The target is a RING-type domain-containing protein from the stable fly, Stomoxys calcitrans.

Target sequence: MNPTEPYVHWIHCNKCYKLYIKKEASFYLLACKHVICSLCAIELPQSINGPRAYKCPVCSQTTRACVIGNTMPKNIKDLFHPQPYLDGLDNYKIMSFQQEQRKKFFEHMYKLETRRTNLLQGIELAKQKTRQLFQNFEETKAERRQLQYVCQGLRLNKDSCASSTSSGYSSAANDRNLNEL

Starting binder: SKEEEKKEYRELIKPLRKQIKRYEKKVEELKGNKKQKKKYEQYKTAIKILKEHIKETKFYIKLL

This is the structural model for those sequences.
């Protein structure tokens, strides 16, 4: 299948939603009509004289699989026909299969879009809270500087008063680094 | 390019609309025909499938 053809965008793993068009894994059609990538496929031990069996990770049925690709049998290849719409209803089963696959894919895409929107709203709320906290921090810093100035003035007045009441020696240098604490 | 890809998807909607019109014509021909009620319901379901495909294609275009 050509990767640029629009109809192929619906072919996806029914478990993990990996797209066939990205060519990152092999894909299987299971007899239960689920499409599964090679990473989600659960191959069961081969029995003597038996074909390979798989456990469907979606419906848990033990089933056979066909690799999706150019070597598919014609009846299976027709299920993935890019334009199954014909006069009358001869391809109704193919239309129904493809509709069910697209429905699963777009339901998942809709859930992802809803989740994306919710996350974006959460990011905006977090940004607002961060701006509020920064503003509060700047206000607190301004209050601290004002109080430090007041405290420094009170110490100078106290030292001056002590100096005027004794002929004294002011022994303590103000430690200007009062509070980075 | 993205605009060329969008144009390709928009061109796929035209055949879907034409097919809907053909199926709608069949629905009108079968209306009230109790002998072919099963075909009547299948054509109505096929129209729903085509309309849903158009909605999905339009949604995908918006994501591009």
């Amino acid at each position: 299948m050509n990767p640029t053809e629009p109809y192929v965008h619906w072919i996806h793993c029914n478990k993990c939603y990996k797209l066939y068009i990205k060519k990152e894994a092999s894909f299987y059609l299971l007899a239960c009509k689920h499409v599964i990538c090679s990473l989600c496929a659960i191959e069961l031990p081969q029995s003597i004289n038996g074909p390979r069996a798989y456990k469907c990770p979606v419906c848990s049925q033990t089933t056979r699989a066909c690799v999706i690709g150019n070597t598919m049998p014609k009846n299976i290849k027709d299920l993935f026909h890019p334009q199954p719409y014909l006069d009358g209803l001869d391809n109704y089963k193919i239309m129904s299969f493809q509709q069910e696959q697209r429905k699963k894919f777009f339901e998942h895409m809709y859930k992802l879009e809803t989740r994306r929107t919710n996350l974006l709203q959460g990011i905006e709320l977090a940004k607002q809270k961060t701006r509020q906290l920064f503003q509060n921090f700047e206000e607190t810093k301004a209050e601290r500087r004002q109080l430090q100035y007041v405290c420094q003035g009170l110490r100078l007045n106290k030292d001056s008063c002590a100096s005027s009441t004794s002929s004294g020696y002011s022994s303590a240098a103000n430690d200007r680094n009062l509070n980075e604490l | 390019s993205k605009e060329e890809e969008k144009k390709e998807y928009r061109e796929l909607i035209k055949p879907l609309r034409k097919q809907i019109k053909r199926y709608e014509k069949k629905v009108e021909e079968l209306k009230g025909n109790k002998k072919q009620k099963k075909k009547y319901e299948q054509y109505k379901t096929a129209i729903k499938i085509l309309k849903e495909h158009i909605k999905e294609t339009k949604f995908y275009i918006k994501l591009l």

Every structure and outcome here was computed, and none has been tested experimentally.

The first variant was F59M, in the binder's second helix, where Phe59 lay against the target's Phe106. It was predicted to bind more weakly than the starting design, which remained the baseline. Met59 met the target's Tyr110 instead, suggesting that a flexible chain could not replace the pairing of two aromatic rings.

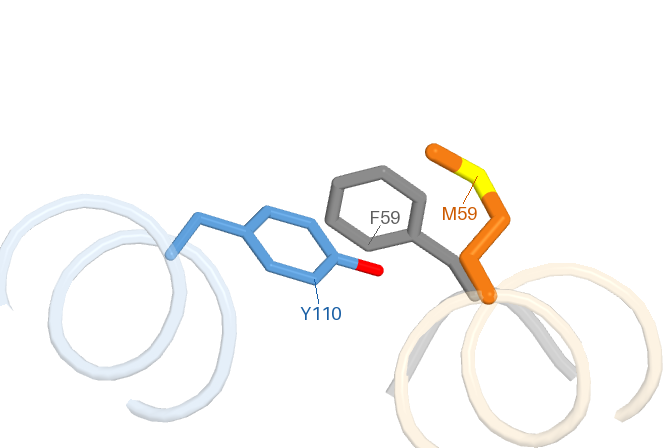
F59M beside target Tyr110, with the old binder overlaid on the new pose, the old side chain in gray, the new in orange and the target in blue. Each close-up shows one of several predicted models, with close polar atoms joined by dashes; the description keeps to bonds found in a majority of the models.

I49T+E56L altered two positions along that helix. Ile49 had rested on the target's Gln99, while Glu56 touched the target's Phe106 and formed a salt bridge with its Arg102. The calculation strongly disfavored the pair, and no reliable binding arrangement emerged. Leucine cannot make a salt bridge and threonine offers less nonpolar surface, but either change could have been responsible.

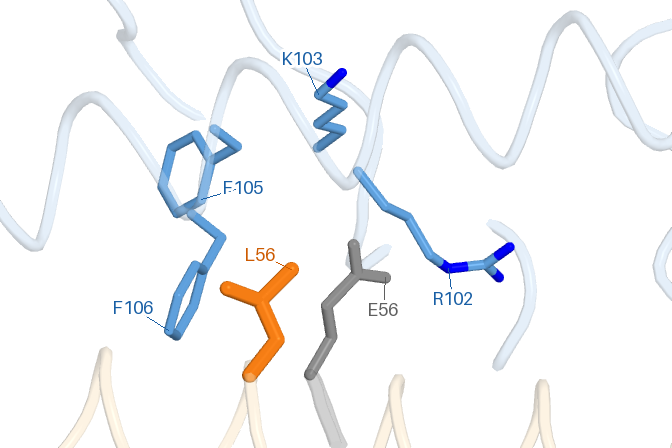
E56L with target Arg102, Lys103, Phe105 and Phe106.

L50F enlarged a binder leucine that sat against the target's Tyr85 and Met95. Predicted binding was essentially unchanged, and Leu50 stayed. The ring reached the same two partners, so the site apparently accepted extra bulk without rewarding it.

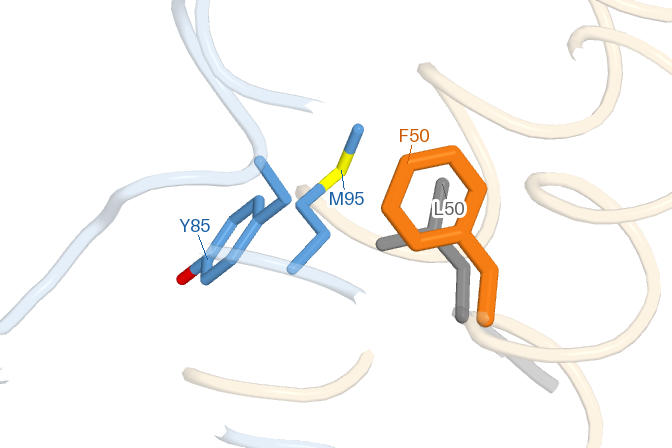
L50F with target Tyr85 and Met95.

F59I returned to the binder's ring opposite target Phe106. This mutation was computed to be unfavorable. Ile59 still touched Phe106, though perhaps less effectively than a broad, flat ring. In the binder's first helix, Tyr23 also lost its hydrogen bonds to the backbone of target Leu86 and Gly88.

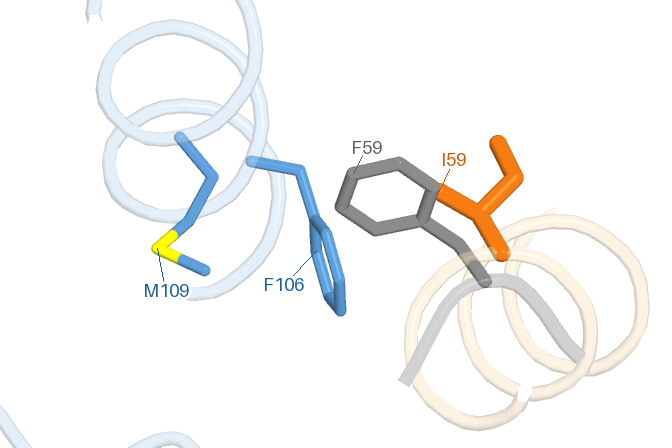
F59I with target Phe106 and Met109.

I49L exchanged the isoleucine facing target Gln99 for its isomer. The variant was far inferior by the score. The complex could not be modelled with confidence, which left no trustworthy contacts to explain why so modest a change of shape mattered.

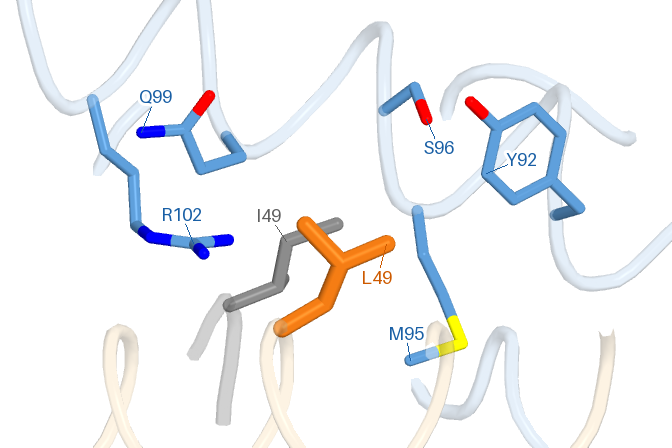
I49L with target Tyr92, Met95, Ser96, Gln99 and Arg102.

E8A trimmed a glutamate in the first helix that only grazed the target's Thr4. It was predicted to boost binding and became the baseline. Ala8 merely brushed the target's Pro6, while the binder's distant Tyr60 gained contact with target Met109. The local contacts explained little, although alanine's preference for helices may have helped.

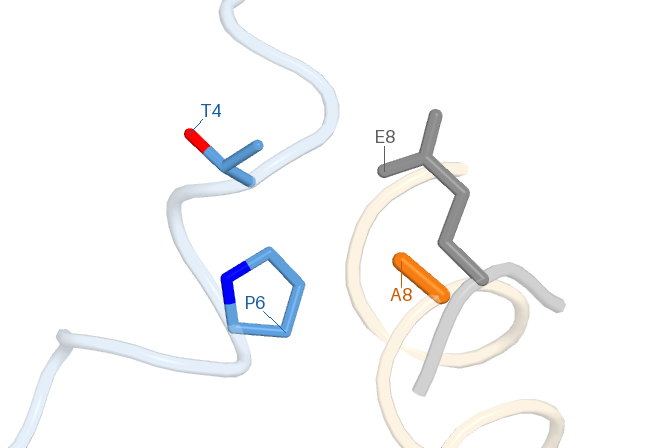
E8A with target Thr4 and Pro6.

On this background, Q42Y replaced a second-helix glutamine that leaned on the target's Leu89 and Tyr92. The calculation disfavored it. Tyr42 kept Tyr92 as a partner but traded Leu89 for Asn91, and the binder's Tyr43 and Leu50 lost touch with target Leu89 and Tyr85, respectively. Making room for the ring may have disturbed its neighbors.

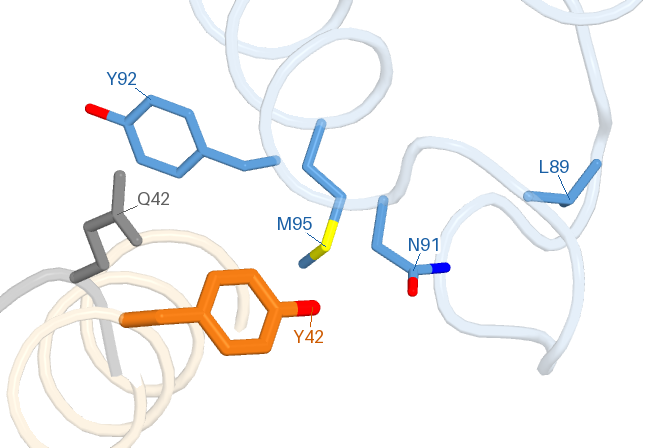
Q42Y with target Leu89, Asn91, Tyr92 and Met95.

L63P lay near the end of the second helix, where Leu63 contacted the target's Glu113. This variant was predicted to bind much more weakly. Pro63 found no stable partner, and the binder shifted on the target. Proline lacks the backbone NH needed for helical hydrogen bonding, so it probably distorted the helix end as well as removing a contact.

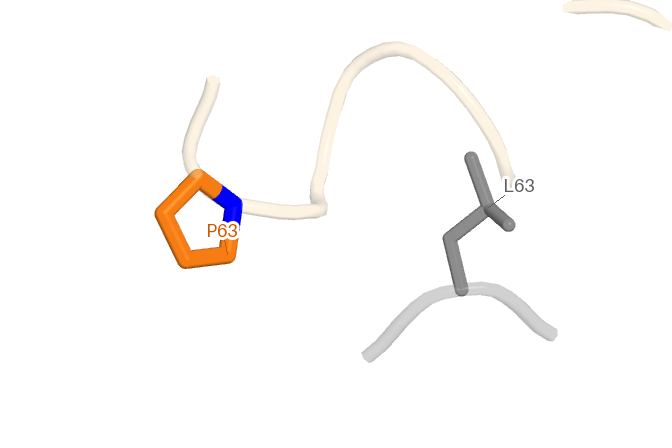
L63P, with the old binder overlaid on the new pose and no target residue near enough to be drawn.

L16A shortened a first-helix leucine that rested against the target's Tyr85. It proved inferior by the score. Ala16 scarcely reached the tyrosine, and the binder's His53 exchanged its hydrogen bond to Tyr85 for one to target Arg102. A methyl group was probably too small to support this patch.

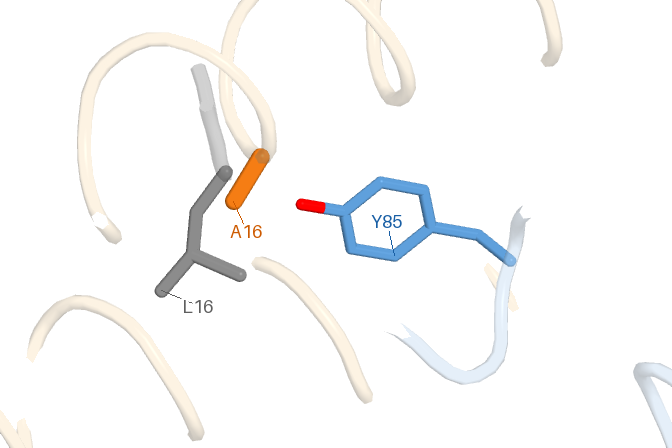
L16A with target Tyr85.

L50F was then tried with Ala8 in place, in a baseline where Leu50 contacted target Tyr85. The calculation was again indifferent, and leucine was retained. Phe50 added target Met95 as a partner, but the binder's His53 lost its hydrogen bond to Tyr85, so gain and loss may have cancelled.

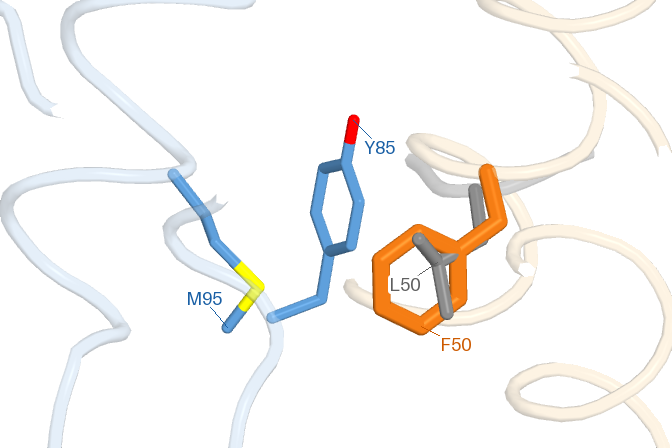
L50F on the Ala8 background, with target Tyr85 and Met95.

F59T put a small polar residue in place of the ring, which now touched both Phe106 and Met109 of the target. It was predicted to diminish binding sharply. Thr59 contacted and hydrogen-bonded to target Tyr110 but gave up both former partners, and the binder's Leu63 left target Glu113. Together with the methionine and isoleucine results, this suggested that position 59 needed a large aromatic surface.

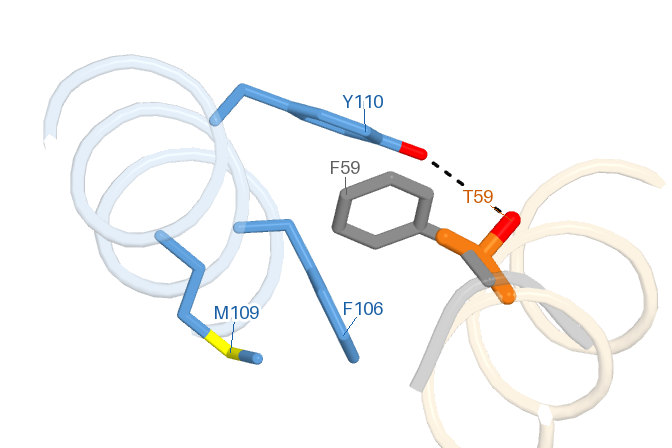
F59T with target Phe106, Met109 and Tyr110.

E4F+E11I made two first-helix positions hydrophobic. Glu4 had no consistent partner, and Glu11 only skimmed the target's Tyr7. Predicted binding hardly moved, so neither mutation was kept. Phe4 settled against the target's Met1 and Ile11 made no lasting contact. Touching a chain end, which is often mobile, may have been worth little.

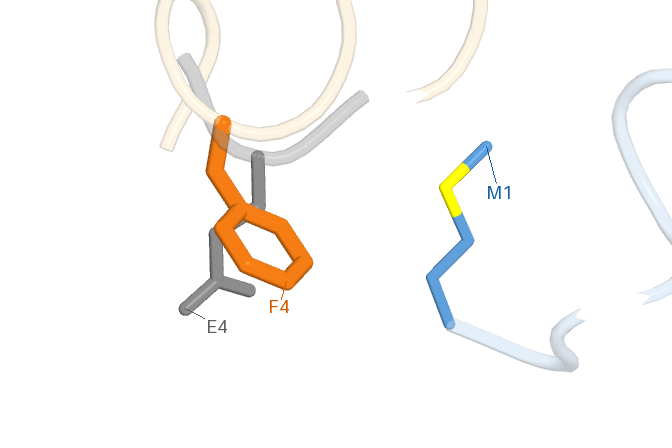
E4F with target Met1.

A46I+L63I combined two mutations in the second helix. Ala46 had fallen just short of the target's Tyr92 and Met95, while Leu63 lay against its Glu113. The pair was computed to be favorable and joined E8A in the baseline. Ile46 now nestled against both Tyr92 and Met95, and Ile63 preserved the Glu113 contact. The binder's Arg22 also gained a hydrogen bond to the backbone of target Tyr85. Filling a hydrophobic gap at position 46 was a plausible explanation, but neither mutation was tested alone.

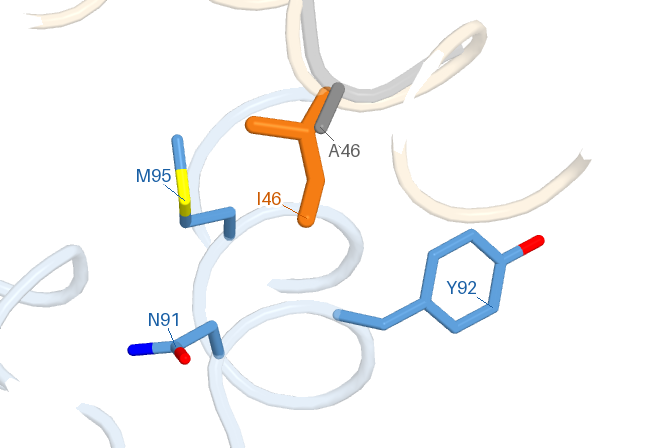
A46I with target Asn91, Tyr92 and Met95.

Q42E+I49L changed the glutamine beside target Tyr92 and the isoleucine now touching target Met95 and Gln99. The combination was predicted to diminish binding. Both new residues kept those partners, so Leu49 could be accommodated on this background, but the binder's Phe59 lost contact with target Met109 and Glu113. Subtle repositioning of the helix might have been the cause, though it could not be assigned to either mutation.

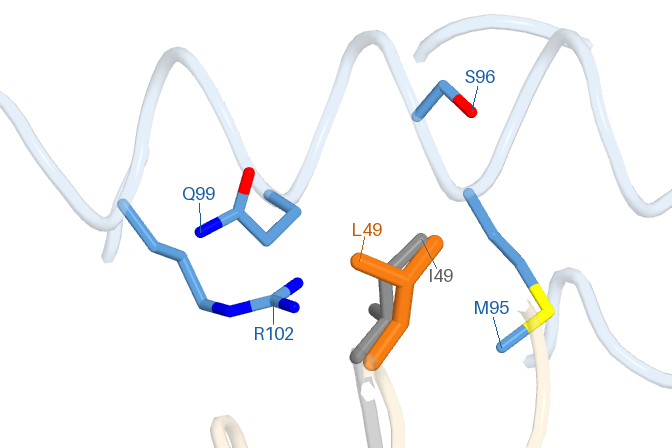
I49L with target Met95, Ser96, Gln99 and Arg102.

A8G+Y23F removed a methyl and a hydroxyl from the first helix. Ala8 had been touching target Met1, and Tyr23 hydrogen-bonded to the backbone of target Tyr85. The score was about level, and the baseline stood. Gly8 only brushed the target's Pro6, while Phe23 lay against its Gly88. That packing may have offset the lost hydrogen bond, which appeared dispensable in this pairing.

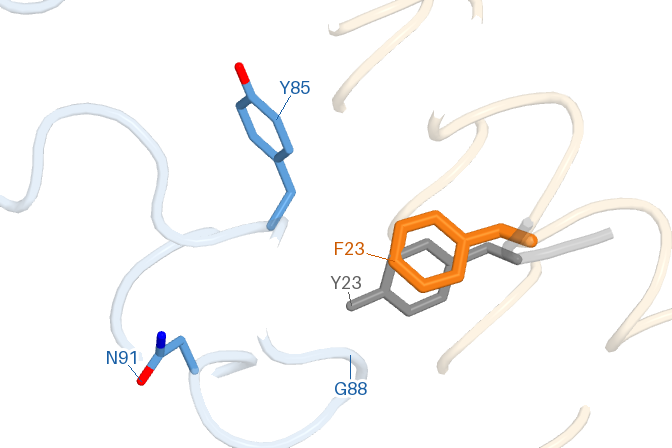
Y23F with target Tyr85, Gly88 and Asn91.

The best design overall carried E8A+A46I+L63I. It had a confidently modelled interface and was predicted to bind much more tightly than the starting binder.

Final binder: SKEEEKKAYRELIKPLRKQIKRYEKKVEELKGNKKQKKKYEQYKTIIKILKEHIKETKFYIKIL

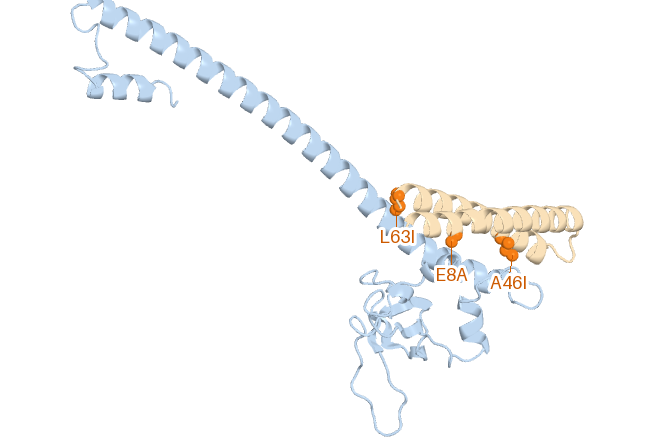
The whole final complex, with the target in pale blue, the binder in pale orange and the side chains that differ from the start as orange spheres.

For this target, the predictions favored a binder whose second helix laid nonpolar side chains along the target helix running from Tyr92 to Glu113. Phenylalanine was preferred at binder position 59, facing target Phe106, Met109 and Tyr110. Isoleucines at 46 and 49 covered target Tyr92, Met95 and Gln99, while position 50 accepted leucine or phenylalanine. Leucine or isoleucine served at 63, and glutamine was the preferred choice at 42.

The favored designs also kept salt bridges from binder Glu56 to target Arg102 and from binder Arg22 to target Asp87, although neither was tested in isolation. In the first helix, alanine was preferred to glutamate at 8 and leucine to alanine at 16, with Tyr9 resting on the target's Pro6 and His9.

The calculations argued against smaller or polar replacements for Phe59, leucine at 49, tyrosine at 42 and proline at 63. Making binder positions 4 and 11 hydrophobic together brought no predicted benefit.